# A nanobody interface with ribosomal silencing factor RsfS

Target, RsfS from Thermotogota: MRDVLEELRLLLKLMREKEAIDPVVLDMRKTPLPTDYFVIVTANSQIHMGALRDAIVEFFESNGHPLIYFDKGTNYDWLLIDAGDIVVHVFTQRGREFYDLEGLWETTAVRLD

Starting nanobody (VHH): QVQLVESGGALVQPGGSLRLSCAASGFTSRISSDRWYRQAPGKEREWVAYIHSVSGRTSYEDSVKGRFTISRDDARNTVYLQMNSLKPEDTAVYYCAKLELSRRYKLDISWGQGTQVTVSS

Predicted complex (target, then binder):
Amino acid sequence: MRDVLEELRLLLKLMREKEAIDPVVLDMRKTPLPTDYFVIVTANSQIHMGALRDAIVEFFESNGHPLIYFDKGTNYDWLLIDAGDIVVHVFTQRGREFYDLEGLWETTAVRLD
Amino acid sequence: QVQLVESGGALVQPGGSLRLSCAASGFTSRISSDRWYRQAPGKEREWVAYIHSVSGRTSYEDSVKGRFTISRDDARNTVYLQMNSLKPEDTAVYYCAKLELSRRYKLDISWGQGTQVTVSS
């Protein structure tokens, strides 16, 4: 049985090793969305976004966690990896500030340390 | 799909007040962020205020805090910007925007066409 909090910890460790910036985890279970957690990180460039996406995809697949969807390409300010109960959002700094996804969910999601 | 129409922009004297409206039509998500931006001549478009549909939380750019108030009328699907104590520096085209939840946990953005606010004596 997979421990989702342990998987999140390992995912965060991977992302820090890949130099992801300012990772945040939101507990989405009290929201109307059909997922349990958002993971939000910043990449320093669109090339770095693609590298993070590729590493995150490999992490889930190598741990036997099937993906539902992920964005391909590198010309976005916002890439998404949907692992079902975990959704990972990779932004450029500009995209993270513009969309303010964290602010949208601030009062209904619970930020985890 | 969502159409946004701003209204209420005008010429006003310093110290005056205006109320801008942004009426939304078409499909709207109950999970959204309604926003006002402005663009002064020769400057980039800047964020002014937002209101979240879920929490009702509001936030303001520092230069307008205490003078501007964003509000929402859910029955009319309309967002307002009450602007008091207007200054010449508030002169800009004001745009409303709506960021709505899409099918992939992302947000789609819709923009209005803008309404001109001019503050001069």

The site had two adjoining parts. One was a helical stretch of the target carrying F98, Y99, G103, L104 and W105, with the acidic D100 and E106 in neighboring loop positions. The other was a largely nonpolar strand surface, including F38, W78, L80 and V87, bordered by D71 and the L33–T35 loop. The binder's CDR1 and CDR2 faced the helical part, while CDR3 reached across both.

All structures and binding effects described here were predicted by computation, and none was measured. Each mutant was made from, and compared with, the best design up to that point, called the reference. Numbering is sequential along each chain and follows no antibody scheme.

## CDR3 and its neighboring loops

The first mutant, H52V/Y105I, replaced two ring side chains with branched aliphatic ones. In CDR2, H52 had rested on target G103 and L104. In CDR3, Y105 had lain against target L33, P34, T35, F38 and V87, with a hydrogen bond to the P34 backbone. The pair was computed to be about neutral, and the starting design remained the reference. V52 kept target L104, and I105 met target L33, T35, L80, D82 and V87. Binder R104 moved from target Y69 to I68, took over the bond to P34 and formed a salt bridge with D82, while binder K106 lost target W78. These gains and losses may have canceled.

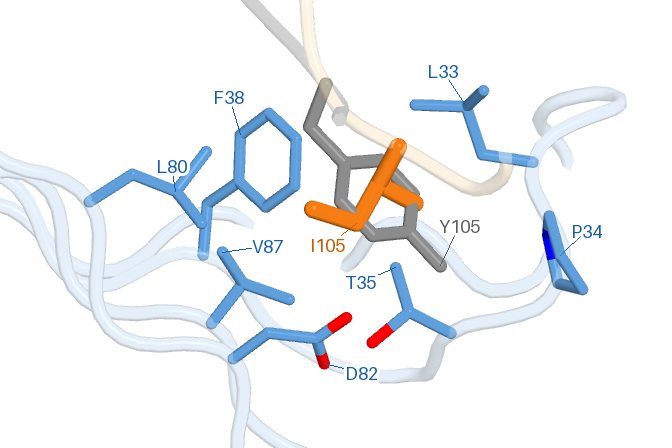
Y105I beside target L33, P34, T35, F38 and V87, with the old side chain in gray, the new one in orange and target residues in blue. Dashes in these pictures mark polar contacts in a single prediction; the text goes by what most predictions agree on, which may be fewer bonds.

R30S shortened a CDR1 arginine that had made no lasting contact with the target. It was predicted to be harmful. The mutant could not be placed reliably on RsfS, and the contacts did not explain why.

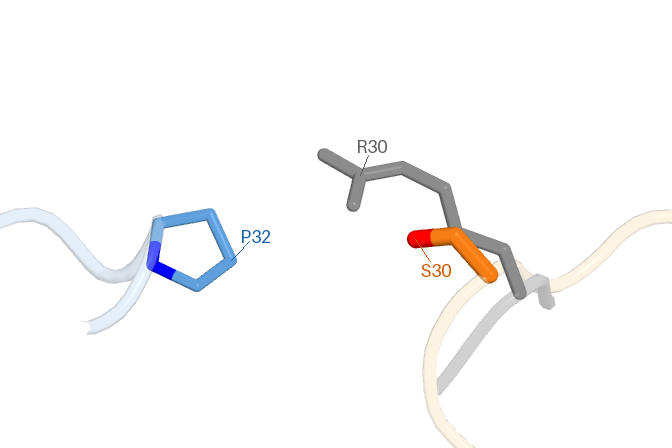
R30S, shown with target P32.

Y105Q put a flexible amide where the binder's ring had met the target's L33–T35 loop, F38 and V87. The modelled interface deteriorated sharply. No dependable binding geometry emerged, plausibly because a polar glutamine was a poor match for that mostly nonpolar patch.

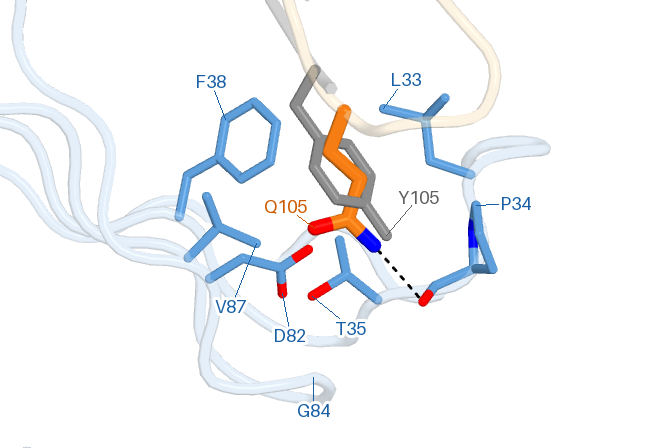
Y105Q among target L33, P34, T35, F38, D82 and V87.

K106Y changed the adjacent CDR3 residue, which had formed a salt bridge with target D71, hydrogen-bonded to the W78 backbone and lain along W78 and L80. The substitution was computed to be unfavorable. The binder's placement became uncertain. Tyrosine offered nonpolar surface, but probably could not stand in for the lysine's charged tip.

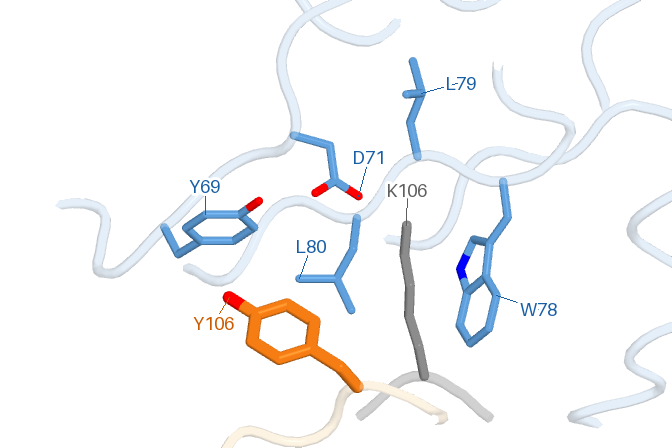
K106Y near target Y69, D71, W78 and L80.

I109V trimmed one carbon from a CDR3 side chain that had leaned on target F98. The modelled interface improved, and this mutant became the reference. V109 touched both F98 and Y99 of the target, and binder L99 now reached F98 too, although binder R57 lay less closely against target E106. The smaller residue may have let the loop settle against the aromatic pair.

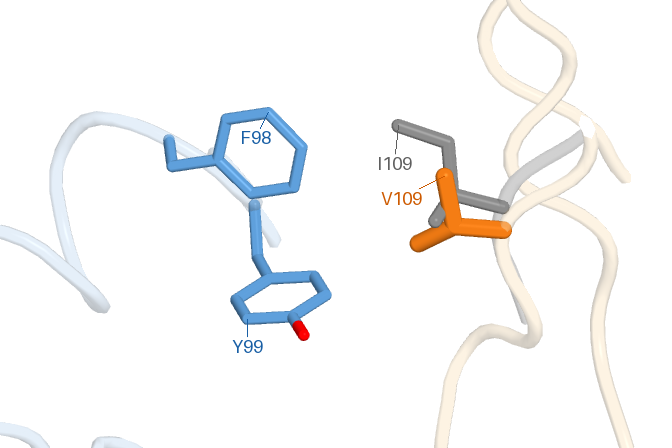
I109V beside target F98 and Y99.

## CDR2 and the target's D100–E106 segment

H52Y enlarged a CDR2 ring that, in the I109V reference, had hydrogen-bonded to target D100 and rested on D100, G103 and L104. It was predicted to be helpful and was carried forward with I109V. Y52 kept the same partners and the hydrogen bond. Binder R57 regained its close fit to target E106, while binder V54 lost target L104 and W105. The larger ring may have covered the surface at G103 more fully, since glycine has no side chain in the way, but the contacts alone did not account for the gain.

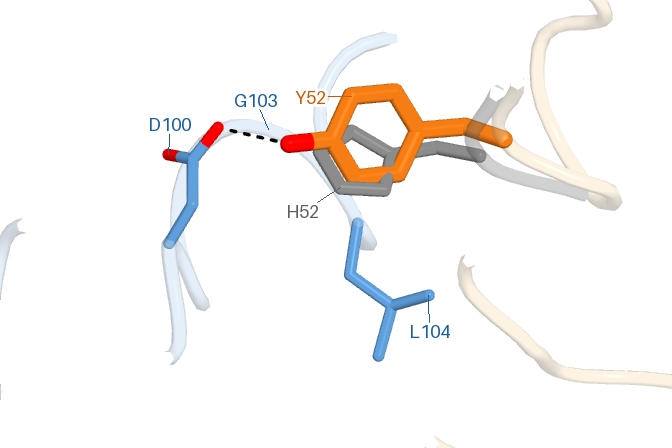
H52Y with target D100, G103 and L104.

R57K exchanged one positive side chain for another where CDR2 had lain against target E106 and formed a salt bridge with it. The exchange was predicted to be harmless but offered no clear gain, so the reference kept R57. Lysine reproduced both interactions, which suggested that either long, positive residue could serve.

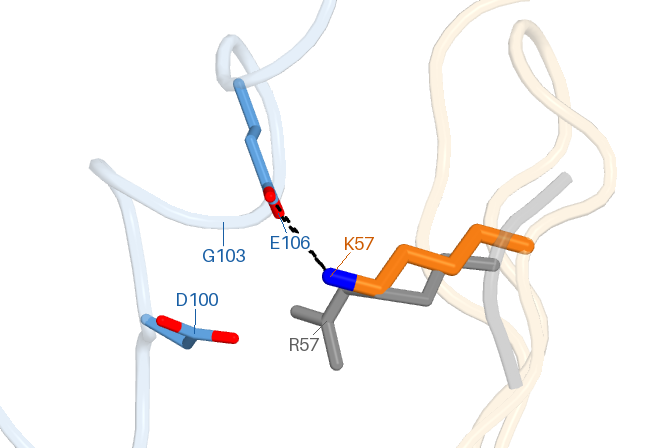
R57K near target D100, G103 and E106.

## CDR3 on the target's strand surface

K106L removed the charge from the binder residue that had paired with target D71, bonded to the W78 backbone and touched W78 and L80. The modelled interface deteriorated. L106 retained only its packing against W78, and a new contact between binder L107 and target L101 did not make up the difference. As with tyrosine, the likely cost was the missing amino group and its polar interactions.

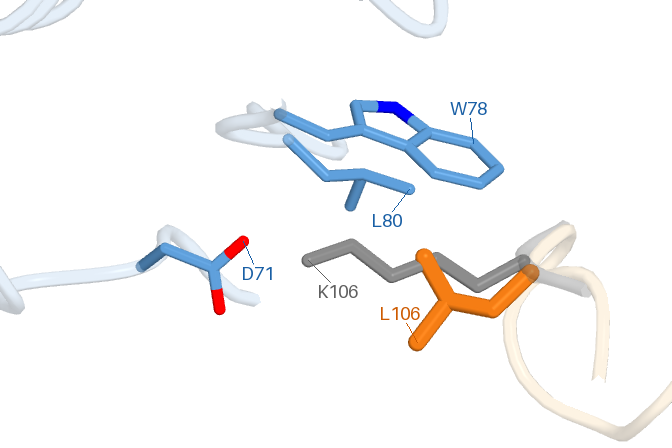
K106L beside target D71, W78 and L80.

Y105Q was next made in the H52Y/I109V reference, where the tyrosine had touched target L80 as well as L33, P34, T35, F38 and V87. It was computed to be strongly unfavorable. Q105 reached only target L33, which binder L101 also picked up, and its bond to the P34 backbone was gone. Glutamine can form hydrogen bonds, but it apparently lacked the shape and nonpolar area to fill this space.

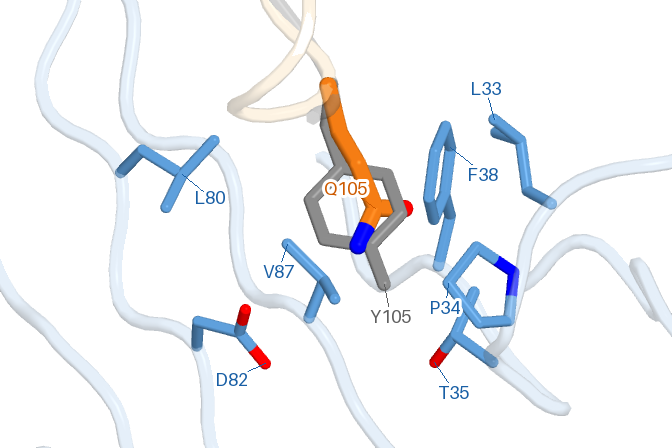
Y105Q with target L33, P34, T35, F38, L80 and V87.

Y105P placed proline at the same binder position, in place of the ring spanning the target's loop and strands. This was predicted to be very harmful, and the complex had no well-defined arrangement. Proline has little reach and restricts the backbone, so it may have both vacated the patch and distorted CDR3.

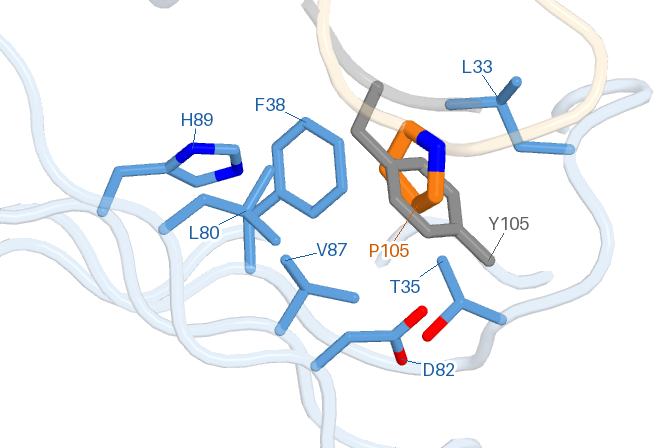
Y105P among target L33, T35, F38, L80, V87 and H89.

Y105I/K106M made both CDR3 neighbors aliphatic, replacing the tyrosine bonded to target P34 and the lysine paired with target D71. A large deterioration of the modelled interface followed, with no trustworthy placement of the binder. I105 had been tolerated alongside H52V, when K106 was present, so the lost charge was a reasonable suspect. The backgrounds differed, however, and neither substitution was tested alone.

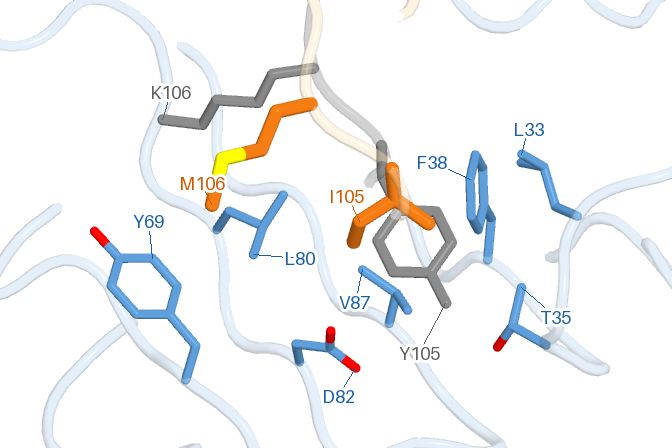
Y105I/K106M near target L33, F38, Y69, L80, D82 and V87.

Y105F/L107S removed the hydroxyl from the binder tyrosine beside target P34 and shortened a leucine that had nestled among target W78, Y99 and L104. The combination was computed to be highly unfavorable. F105 preserved most of the ring's contacts, but traded target L80 for D82 and made no bond to P34. S107 still touched target W78 and Y99 but lost L104, and binder L101 gained target L33. The missing hydrogen bond, the small polar serine in a hydrophobic setting, or both could have been responsible.

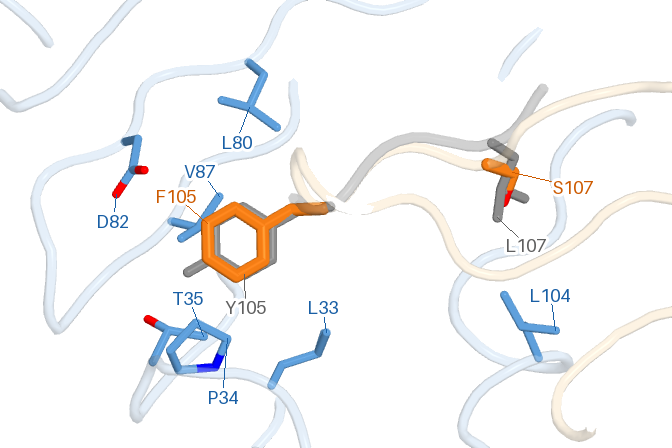
Y105F/L107S with target L33, P34, T35, L80, V87 and L104.

R57N/Y105V shortened both the CDR2 arginine paired with target E106 and the CDR3 tyrosine covering the patch around target F38. Together they were predicted to be severely harmful. N57 merely grazed target T107, and V105 held only F38 and V87. Binder K106 lost target W78, and binder I31 lost target L104. Binder I31, L101 and R104 made new contacts with the target's P32–P34 stretch, but these apparently could not offset the lost salt bridge and packing. The share due to each substitution was unresolved.

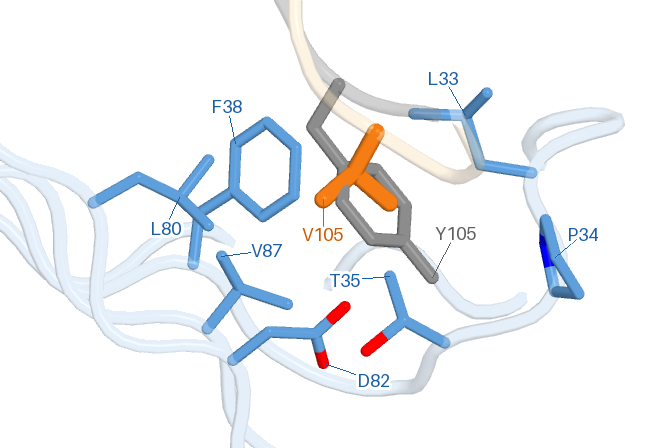
Y105V beside target L33, P34, T35, F38, L80 and V87.

## CDR1 and CDR3 at the target's helical patch

S33I/V109P altered a CDR1 serine that had only brushed target L104 and a CDR3 valine that, in this reference, had rested on target F98. The modelled interface improved greatly, and both substitutions entered the reference alongside H52Y. I33 pressed against target D100 and L104, and binder V54 recovered target L104 and W105, whereas P109 made only glancing contact with target Y99. Isoleucine may have filled a gap left by serine, and proline may have stiffened CDR3. Because they arrived together, the gain could not be assigned to either.

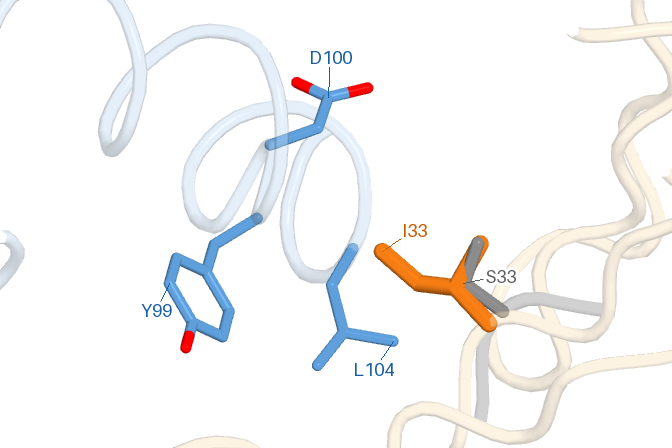
S33I with target Y99, D100 and L104.

I33P then replaced that CDR1 isoleucine, which had sat against target D100 and L104. The result was computed to be strongly unfavorable. P33 had no persistent partner, binder I31 lost target L104 and W105, and binder R35 lost its bond to the target F98 backbone. Binder Y37 and Y50 gained contacts around target F98 and D100. Losses on both sides of the proline suggested that it had disturbed the shape of CDR1.

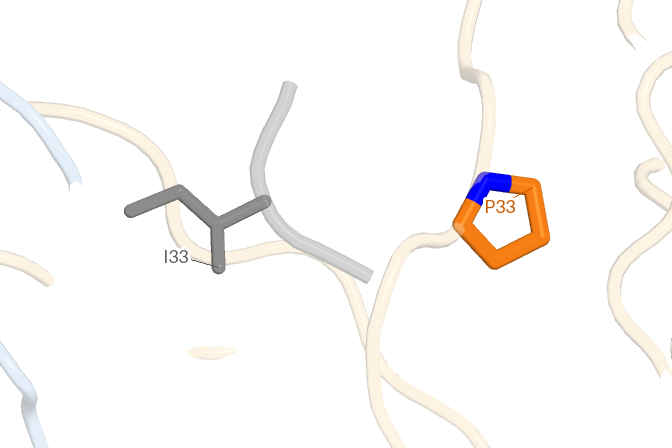
I33P, with the previous binder superimposed on the new pose.

I33L kept the size and nonpolar character of the binder side chain facing target D100 and L104, but moved its branch point. The modelled interface deteriorated markedly. L33 only skimmed target Y99, D100 and L104, and binder V54 lost target L104 and W105, although binder P109 gained target F98. Hydrophobicity alone was evidently not enough, and the fit probably depended on isoleucine's branching close to the backbone.

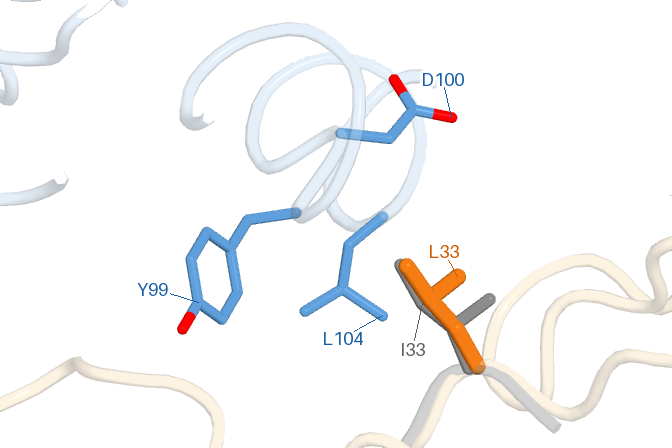
I33L beside target Y99, D100 and L104.

R35S cut back a CDR1 arginine that had hydrogen-bonded to the backbone of target F98. It was predicted to be very harmful, leaving the binder without a reliable position on the target. Serine was presumably too short to reach that backbone. Arginine's positive charge may also have suited the neighborhood of target D100, though no salt bridge had been seen.

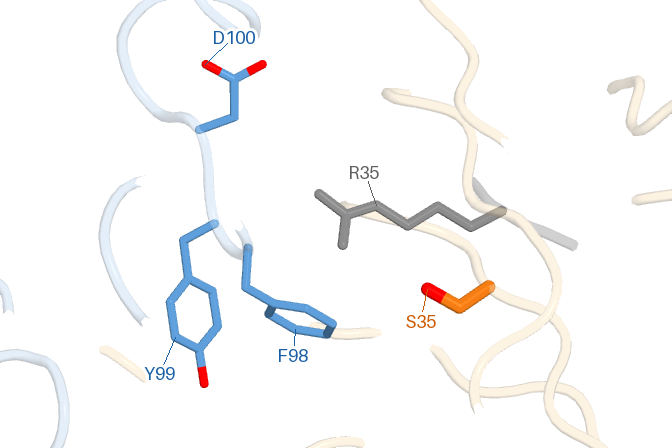
R35S near target F98, Y99 and D100.

## Contacts around target W78 and E106

L107F introduced a ring where the CDR3 leucine had fitted among target W78, Y99 and L104. This mutant was computed to be highly unfavorable, and no convincing complex was obtained. The rigid, larger phenylalanine may have crowded the junction between the strand surface and the helical patch.

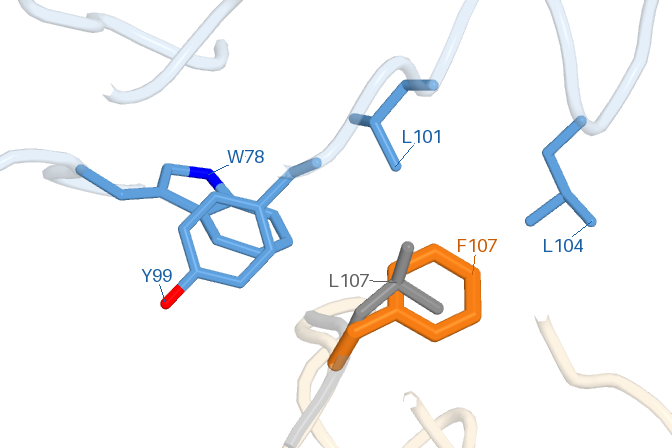
L107F among target W78, Y99, L101 and L104.

R57H/K106H put histidines in place of the binder residues that had formed salt bridges with target E106 and D71, respectively. The modelled interface deteriorated severely. The binder shifted on the target, H57 found no stable contact, and H106 touched only target L80. Histidine is shorter and mostly uncharged at neutral pH, which probably explained the loss of both bridges, although the cost of each substitution was not separated.

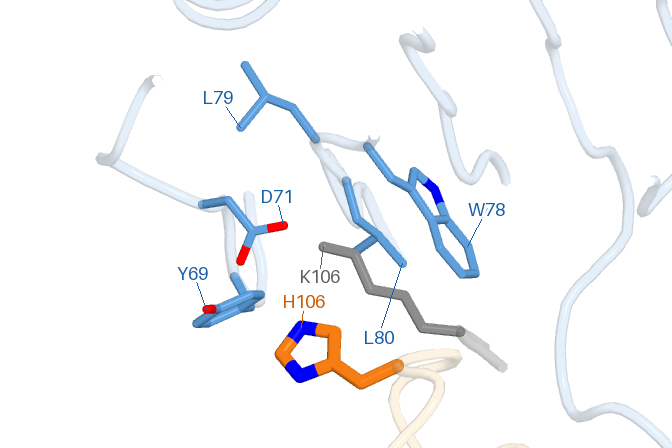
K106H with target Y69, D71, W78 and L80.

## The interface as a whole

The best design of the series carried S33I/H52Y/I109P relative to the start, with position 109 having passed through valine. It was computed to be far more favorable than the starting nanobody, and its interface was predicted with confidence.

Its sequence: QVQLVESGGALVQPGGSLRLSCAASGFTSRISIDRWYRQAPGKEREWVAYIYSVSGRTSYEDSVKGRFTISRDDARNTVYLQMNSLKPEDTAVYYCAKLELSRRYKLDPSWGQGTQVTVSS

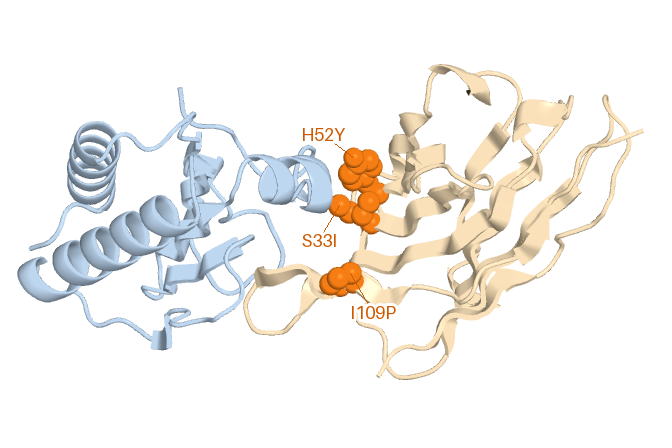
The whole final complex, with the target in pale blue, the binder in pale orange and the side chains that differ from the start as orange spheres.

On the strand side, the predictions favored binder Y105, K106 and L107. Position 105 was best served by a large ring that covered the nonpolar patch and bonded to the target P34 backbone, although isoleucine was tolerated in one pairing where binder R104 supplied that bond. Position 106 called for a long, positive side chain reaching target D71. At 107, a medium aliphatic residue suited the space among target W78, Y99 and L104.

On the helical side, the predictions favored binder I33 against target L104, R35 reaching the target F98 backbone, Y52 bonded to target D100, and arginine or lysine at 57 opposite target E106. Binder position 109 did well with valine, or with proline in combination with I33, and R30 was preferred to serine despite its lack of a steady contact.

The predictions argued against glutamine or proline at binder position 105, uncharged residues at 106, phenylalanine at 107, serine at 35, and proline or even leucine at 33. Serine at 107 and asparagine or histidine at 57 were also suspect, though each was tested only in a double mutant. Overall, the modelled site favored closely fitted nonpolar side chains, flanked by positive residues long enough to reach the target's acidic groups and backbone.